# Substitutions in an antibody Fv modelled against a Neorhizobium DUF982 protein

The target was a DUF982 domain-containing protein from Neorhizobium, and the sequence used may represent one domain of it. The binder was an antibody Fv.

Target sequence: MFDPKRWRRPVVYEDENGLRRKVSSTEQASDILTSSWPVNSGEEFLRAHAIFLEVMSGSRPVAEARAAFLRAAEEADLDISGN

Starting heavy and light chains: VH: QVQLVESGAEVKKPGSSVKVSCKASGGSLRNQVISWVRQAPGQGPEWMGGIIQILDLIKYAPKFQGRVTITADDFAGTVYMELSSLRSEDTAMYYCAKEVKYDGSWLISVWGKGTTVTVSS VL: QSVLTQPPSVSAAPGQKVTISCSGSSSNIGSHNVSWYQQLPGTAPKLLIYDDHERRSGIPDRFSGSKSGTSATLGITGLQTGDEADYYCGTGDKSRFLAVVFGGGTKLTVL

Co-folded model of the target and the binder:
């Protein structure tokens, strides 16, 4: 049951809908940016989408997806302290 | 927390159409997944369809396929639902709703205030 | 006619506990996480429970949810008169992307 694309350290936060998110994979992060992200634009938001595609296709290391998600979350003023 | 506001209540004759708008207070709907849910008096909610604007994707419930049209206007920041060929059984409260995906499943995170559509002769 | 089946009503005294059942099928509750919604009189529904058992931020721990097979249950303890409302279960359907299917609702009366 091991997913080599799973993030070694999940990102945990409360989203703008009041739901507690535990993001453990690039696929989960991509779903969140698509369906439940608090903003509709931004440099880090767009960069994260592009990085997620490259990671899921195997052309970038998985760790870059986690970092891109954190930068997009900071851009969107989500509280990701402790991650 | 986004708030969703539908356009005002409408009284319609059978055979006509209604178009309801939905706007977010203080924000844009473009990055939101918006669905339409109706609730007839004394009944449970009924999902009619939804739109994912950033994927250019629209889905309708089979019951409403052919009668319902969901559109969005990015410049106006508005999502619309149009229901045609109205009948008396279409009398209901209509909600726009923010739909979110959580762990592979969809749910309604925010319901609009709702608007009444009454169909009578 | 609702896709998910709920009892039409339940009642209990203040301070007591009540449970509300929701029955579905393998294509909906059996394949997807359940959410619960509270509709106070004259208002729109609001989300209480997601992911079968998780409370939305701000929902008191008197509200709980569980799922077994194709059935789900909402539990409410320490009943208050302000809990009088209609309660709906909702979930996805594996044959219909994006769709949410709902129960017919359960009216809770606090006597």

The site on the target comprised strand residues E14 and G18 to R21, helical residues D31, L33 to S35 and F45, and loop residues E16, N17, S36, W37, V39 and N40. Numbering runs sequentially along each chain and follows no antibody scheme.

All structures, and every gain, loss or tie in binding, were estimated by computation and not measured. Each design was built on, and compared with, the best sequence up to that point, called the template.

## Heavy-chain R30->K + Y102->L + S109->F + light-chain R56->W

Heavy-chain R30 grazed target N40, Y102 lay against L19 to R21 and hydrogen-bonded to the R20 backbone, and S109 bonded to N17. Light-chain R56 touched target G18 and bonded to the N17 backbone.

The predicted consequence was greatly weakened binding, and the template stood. No reliable pose emerged. Losing several hydrogen-bonding side chains along one target segment may have been responsible.

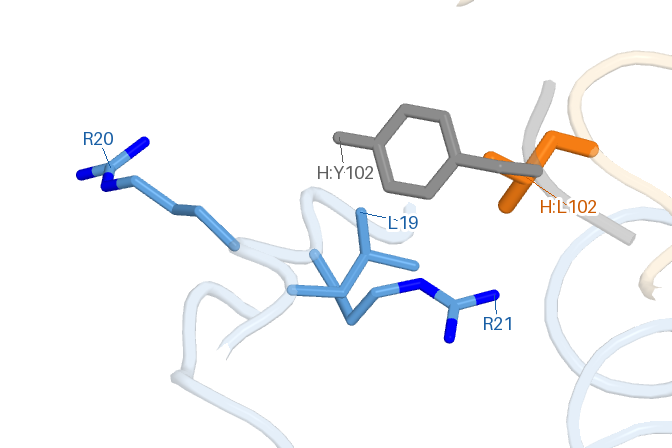
Heavy-chain Y102->L beside target L19, R20 and R21, with the old side chain gray, the new one orange and the target blue. Only one of the repeated predictions is pictured each time, with dashes for its possible hydrogen bonds; the text goes by what most predictions agree on, which may be fewer bonds.

## Heavy-chain R30->Y + V33->A + D56->R + L107->S

Heavy-chain R30 (CDR-H1) brushed target N40 and V33 rested against S35, while D56 and L107 had no stable contacts.

In simulations, this variant was predicted to bind more favorably, and it became the template. Heavy-chain A33 formed a backbone-to-backbone hydrogen bond with target S35, while Y30, R56 and S107 added no firm contact. Heavy-chain N31 gained bonds to target L33 and S35 and packing with T34, giving up its W37 bond and V39 packing, and K98 lost its bond to N17. The smaller alanine plausibly let the backbones approach, although its contribution was not isolated.

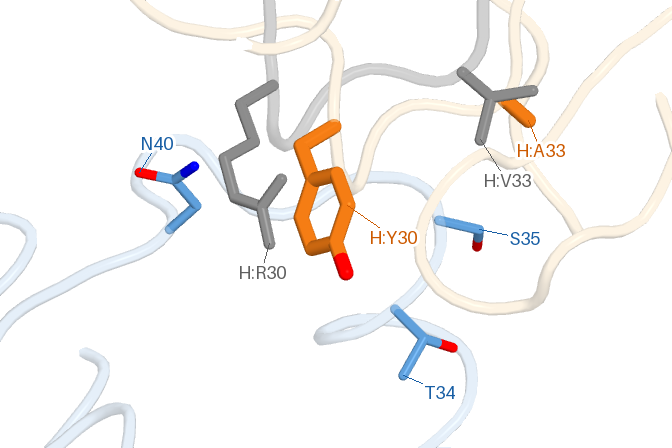
Heavy-chain V33->A + R30->Y with target T34, S35 and N40.

## Heavy-chain L55->F + K101->H

Heavy-chain L55 (CDR-H2) leaned on target T34. K101 (CDR-H3) formed a salt bridge with target D31 and a backbone hydrogen bond to R21.

Per the model, binding fell sharply, and the template was kept. The complex could not be placed with confidence. Histidine, shorter and mostly uncharged, would substitute poorly in a salt bridge, and phenylalanine may have crowded T34.

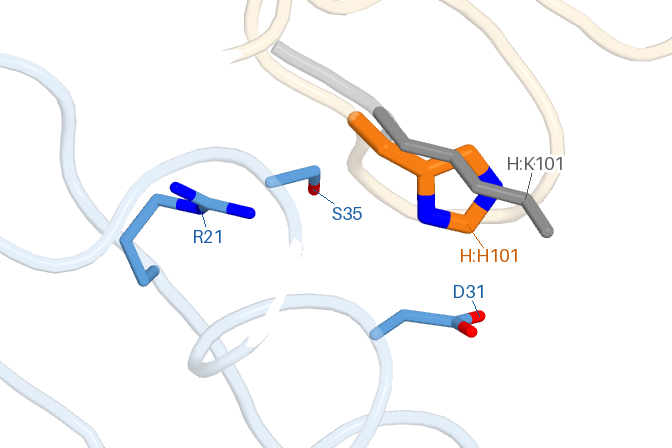
Heavy-chain K101->H, overlaid on the template pose, with target R21, D31 and S35.

## Heavy-chain E99->R + light-chain Y50->K

Heavy-chain E99 lay at the edge of target S35 and S36. Light-chain Y50, a framework residue, covered target L19 and hydrogen-bonded to the R20 backbone.

The computed effect was a large reduction in binding, so neither substitution was retained. No dependable pose was found. Both changes added positive charge, perhaps unwelcome at a site containing R20 and R21, and lysine offered L19 no ring.

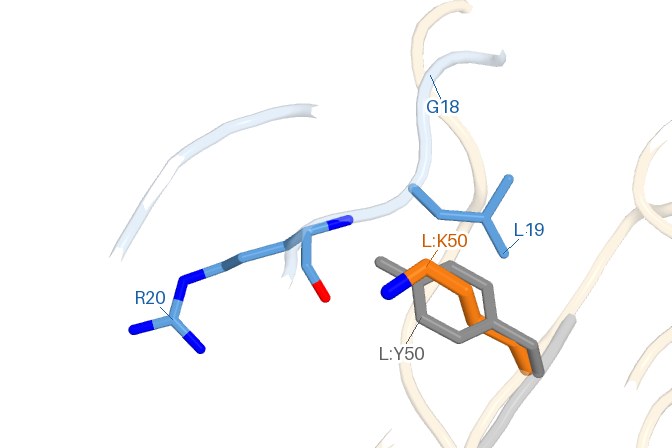
Light-chain Y50->K, overlaid on the template pose, with target G18, L19 and R20.

## Heavy-chain I54->T + S109->M

Heavy-chain I54 sat against target T34, and S109 lightly touched N17 and L19.

Much weaker binding was the predicted consequence, and the template remained. The binding mode was unresolved. Threonine would offer T34 less nonpolar surface, while methionine may have been too long for the space beside N17.

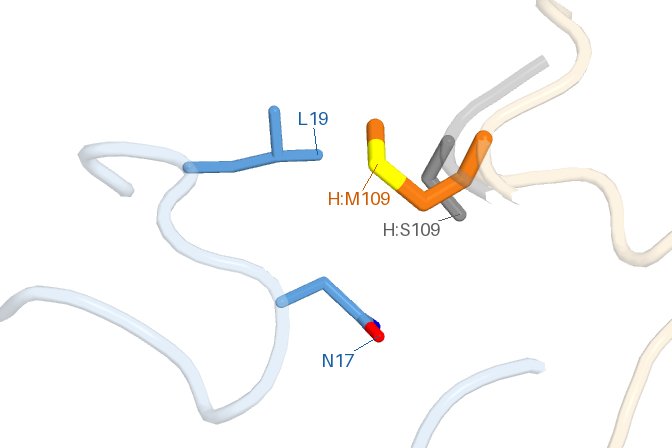
Heavy-chain S109->M near target N17 and L19.

## Heavy-chain Q32->D + K98->Q

Heavy-chain Q32 hydrogen-bonded to the backbone of target W37. K98 formed a salt bridge with target E16 and touched S36.

The variant was predicted to bind far less favorably than the template and was dropped. Heavy-chain D32 only skimmed target T34 to W37, Q98 bonded to N17, and N31 lost its packing with T34. The new hydrogen bond apparently did not repay the loss of both the W37 bond and the charge pair.

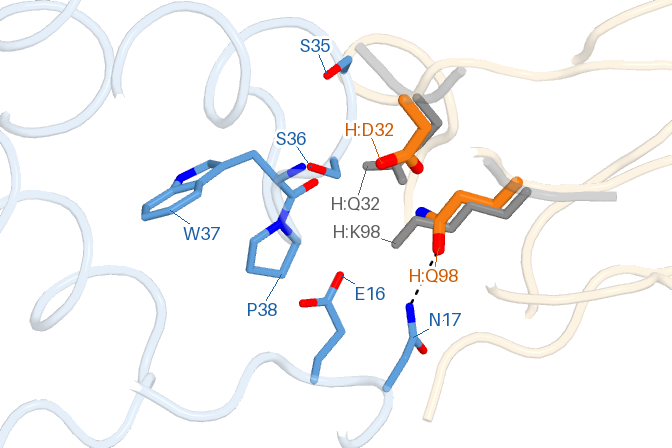
Heavy-chain Q32->D + K98->Q with target E16, N17 and S35 to P38.

## Heavy-chain Q32->N + V110->Y

In the template, heavy-chain Q32 bonded to the target W37 backbone and V110 rested on N17.

Modelled binding moved steeply downward, leaving the template in place. Heavy-chain N32 kept the W37 bond, but Y110 made no stable contact and N31 lost its backbone bond with target S35. Heavy-chain V100 and S109 took up contacts with N17. The shorter amide may have displaced CDR-H1, though the contacts hardly explained so large a loss.

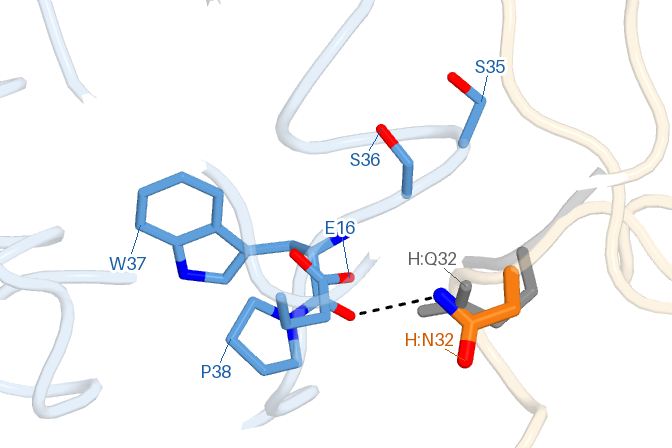
Heavy-chain Q32->N with target E16 and S35 to P38.

## Heavy-chain Q32->Y + I54->R + L55->N + E99->F

Heavy-chain Q32 bonded to the target W37 backbone, I54 and L55 both met T34, and E99 grazed S35 and S36.

The effect on predicted binding was a severe reduction, and the template was unchanged. No trustworthy pose resulted. Both aliphatic partners of T34 had become polar and two aromatic rings had been added, any of which could have disturbed the fit.

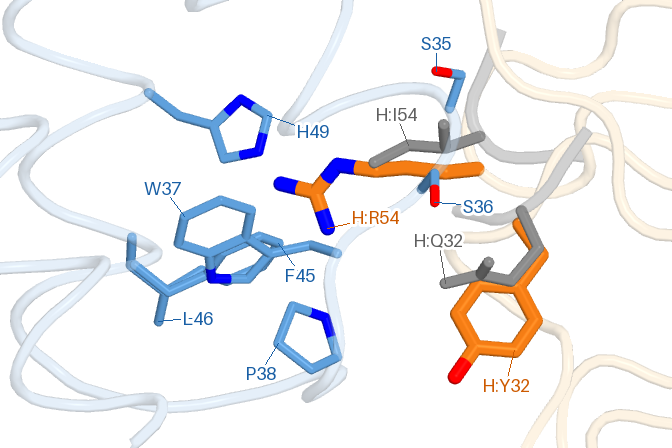
Heavy-chain Q32->Y + I54->R with target S35 to P38, F45, L46 and H49.

## Heavy-chain N31->S + K101->L

Heavy-chain N31 bonded to the backbones of target L33 and V39, paired its own backbone with S35 and S36, and touched T34 and N40. K101 engaged target D31 and R21.

The computed consequence was greatly weakened binding, and the design was discarded. Its pose was uncertain. Serine probably could not span the backbone groups that asparagine reached, and leucine could form no salt bridge.

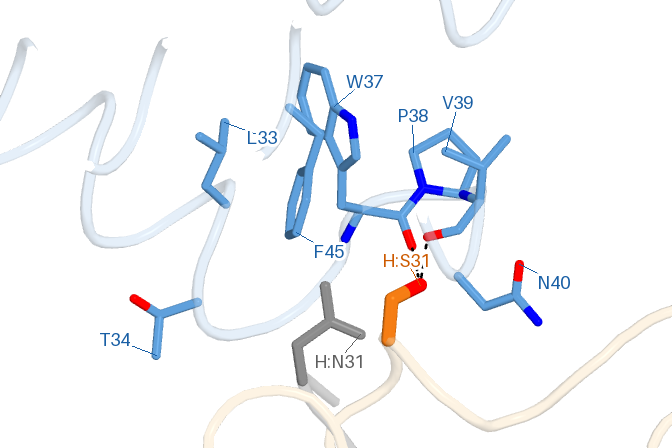
Heavy-chain N31->S with target L33, T34, W37 to N40 and F45.

## Heavy-chain K101->Y + light-chain R56->L

Heavy-chain K101 paired with target D31 and bonded through its backbone to R21. Light-chain R56 (CDR-L2) lay against target L19 in this template.

In simulations, the variant was predicted to bind much less favorably, so the template carried on. No convincing complex was obtained. Position 101 had again lost its charge, a plausible cause, though never one tested alone.

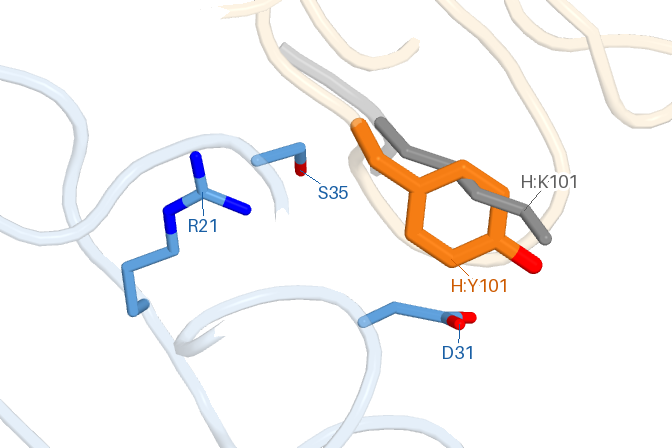
Heavy-chain K101->Y with target R21, D31 and S35.

## Heavy-chain I54->P + Y102->R

Heavy-chain I54 contacted target T34, while Y102 lay along R21 and bonded to the R20 backbone.

According to the model, binding dropped far below that of the template, which was retained. The pose was poorly defined. Proline may have distorted CDR-H2, and the new arginine would have faced a like charge in target R21.

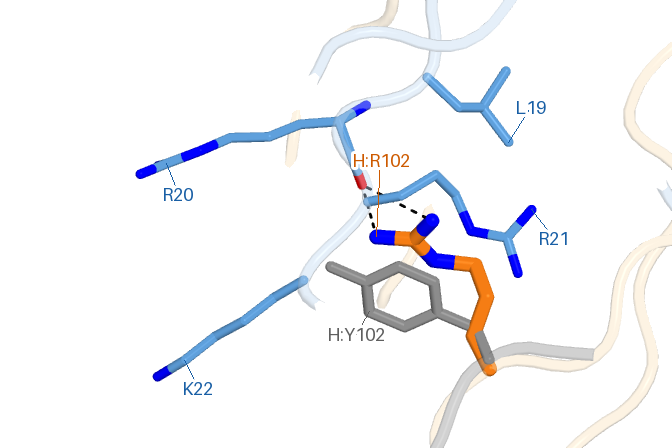
Heavy-chain Y102->R with target L19 to K22.

## Heavy-chain Y102->R + light-chain Y50->H

Both tyrosines hydrogen-bonded to the target R20 backbone, with heavy-chain Y102 also touching R21 and light-chain Y50 touching L19.

The predicted effect was a large reduction in binding, and neither change was kept. The model settled on no reliable arrangement. Charge repulsion was again possible, as was poorer coverage of L19 by the smaller histidine ring.

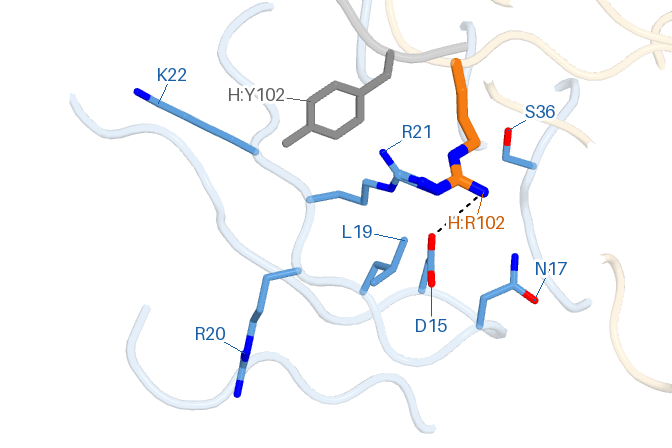
Heavy-chain Y102->R with target D15, N17, L19 to K22 and S36.

## Heavy-chain I54->L + Y102->V

Heavy-chain I54 rested on target T34, and Y102 contacted R21 and bonded to the R20 backbone.

The predicted consequence was strengthened binding, and this design became the template. Heavy-chain L54 still met target T34, and V102 met R21 without the R20 bond. Heavy-chain I52 gained packing with target S35 as W106 lost it. The tyrosine's hydrogen bond thus appeared dispensable, and nonpolar contact seemed sufficient at both positions. This also suggested that Y102->L need not have caused the first design's loss.

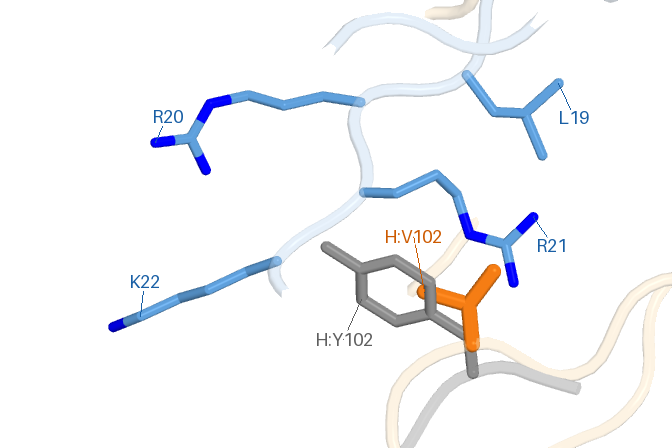
Heavy-chain Y102->V with target L19 to K22.

## Heavy-chain Q53->P + light-chain L98->D

Neither heavy-chain Q53 (CDR-H2) nor light-chain L98 (CDR-L3) had a lasting contact with the target.

The variant was predicted to bind more favorably and was adopted as the template. Neither new residue engaged the target, and light-chain R56 lost its packing with target G18, so contacts did not explain the gain. Proline may have stiffened the loop carrying heavy-chain I52, L54 and L55.

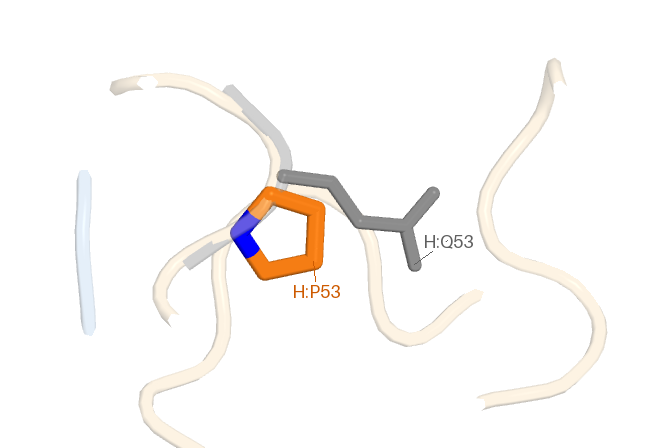
Heavy-chain Q53->P, with no target residue near enough to be drawn.

## Heavy-chain S109->A + light-chain H32->Y

Heavy-chain S109 touched target L19, whereas light-chain H32 (CDR-L1) had no steady partner.

Per the model, binding moved neither clearly up nor down, and the template was kept. Heavy-chain A109 contacted target N17 instead, and light-chain Y32 remained unengaged. Small size may have mattered more than the hydroxyl at position 109, consistent with the earlier phenylalanine and methionine designs.

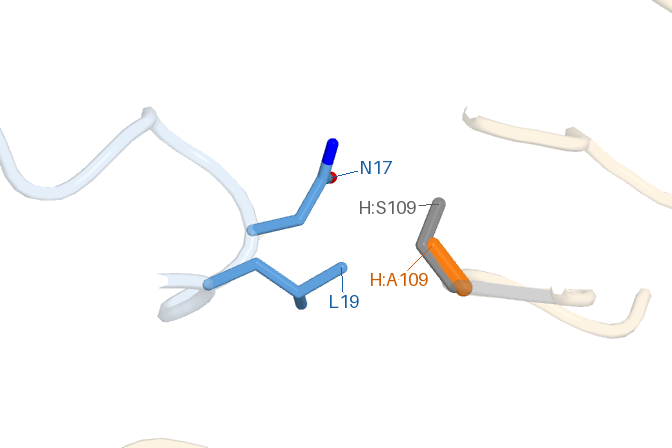
Heavy-chain S109->A near target N17 and L19.

## Heavy-chain V102->F + S105->D

Heavy-chain V102 lay against target R21, and S105 made no stable contact.

The computed effect on binding was about neutral, so the template stood. Heavy-chain F102 reached both L19 and R21 of the target, and D105 stayed free. Heavy-chain V100 replaced S109 against L19, and K98 lost its salt bridge with E16. Added packing may have offset that loss.

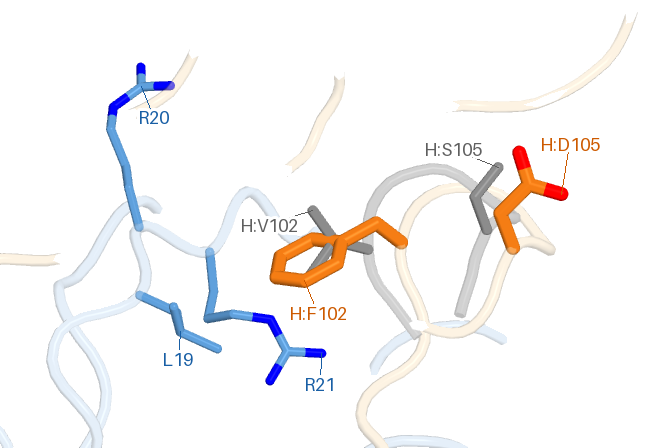
Heavy-chain V102->F + S105->D with target L19, R20 and R21.

## Heavy-chain N31->S + A33->R + light-chain Y50->F + R55->D

Heavy-chain N31 held its network across target L33 to N40, and A33 paired with the S35 backbone. Light-chain Y50 engaged target L19 and R20, while R55 had no stable partner.

Greatly weakened binding was the predicted consequence, and the design was set aside. No pose could be assigned reliably. Serine shortened the reach of position 31, arginine added bulk at a close backbone approach, and phenylalanine lacked the tyrosine hydroxyl; any of these might have contributed.

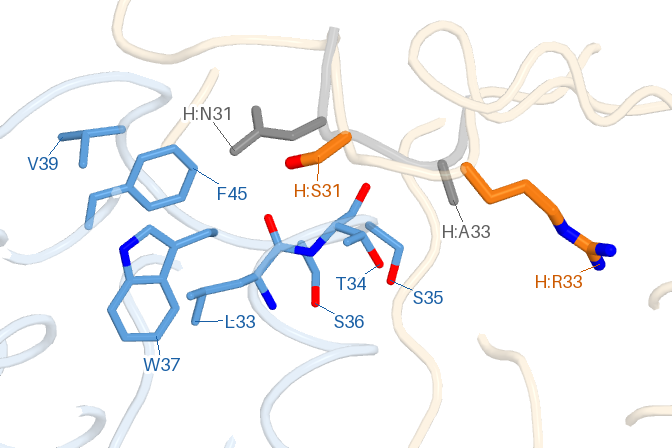
Heavy-chain N31->S + A33->R, overlaid on the template pose, with target L33 to W37, V39 and F45.

## Heavy-chain I52->L + light-chain Y50->K

Heavy-chain I52 contacted target S35, and light-chain Y50 covered L19 and bonded to the R20 backbone.

In simulations, the variant was predicted to bind far less favorably, and the template was retained. The Fv adopted a different pose, with heavy-chain L52 against target F2 and E27 and light-chain K50 unengaged. Every design replacing Y50 had fared badly, suggesting that it anchored the original orientation, although it was never changed alone.

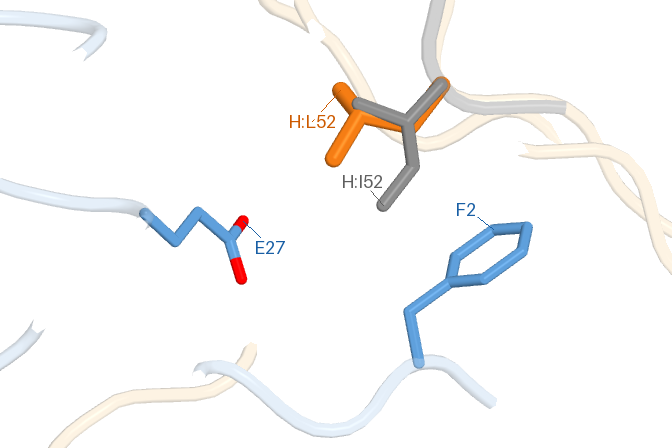
Heavy-chain I52->L with target F2 and E27, the template being overlaid on the variant's pose.

## The best design and what the target favored

The best design carried heavy-chain R30->Y + V33->A + Q53->P + I54->L + D56->R + Y102->V + L107->S and light-chain L98->D. It was predicted to bind far better than the starting Fv, with a confidently modelled interface.

Final heavy and light chains: VH: QVQLVESGAEVKKPGSSVKVSCKASGGSLYNQAISWVRQAPGQGPEWMGGIIPLLRLIKYAPKFQGRVTITADDFAGTVYMELSSLRSEDTAMYYCAKEVKVDGSWSISVWGKGTTVTVSS VL: QSVLTQPPSVSAAPGQKVTISCSGSSSNIGSHNVSWYQQLPGTAPKLLIYDDHERRSGIPDRFSGSKSGTSATLGITGLQTGDEADYYCGTGDKSRFDAVVFGGGTKLTVL

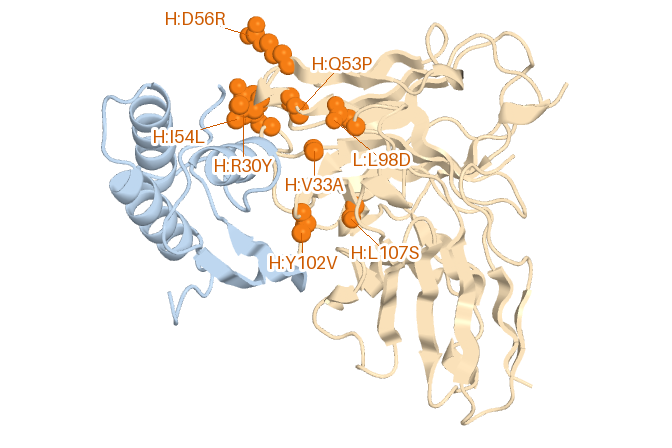
The whole final complex, with the target pale blue, the binder pale orange and side chains differing from the start as orange spheres.

The predictions favored a binder that hydrogen-bonded extensively to the target's backbone, although substitutions were always combined and individual preferences remain inferences. Along target L33 to N40, they favored asparagine at heavy-chain 31, glutamine at 32 and a small alanine at 33, with S28 bonding to N40. Aliphatic residues at heavy-chain 52, 54 and 55 covered target S35 and T34, alongside proline at 53.

On the target strand, the predictions favored tyrosine at light-chain 50, sharing L19 with light-chain L47, while light-chain R56 and S57 bonded to the N17 and G18 backbones. Heavy-chain 102 suited valine or phenylalanine against R21, and 109 suited serine or alanine. Lysine was favored at heavy-chain 98, opposite target E16, and at 101, although the latter's salt bridge with D31 was absent from the final model.

The changes to avoid, on these predictions, were positive charge facing target L19 to R21, bulk at heavy-chain 33 or 109, polar residues against T34, and replacement of heavy-chain N31, Q32 or K101 or light-chain Y50.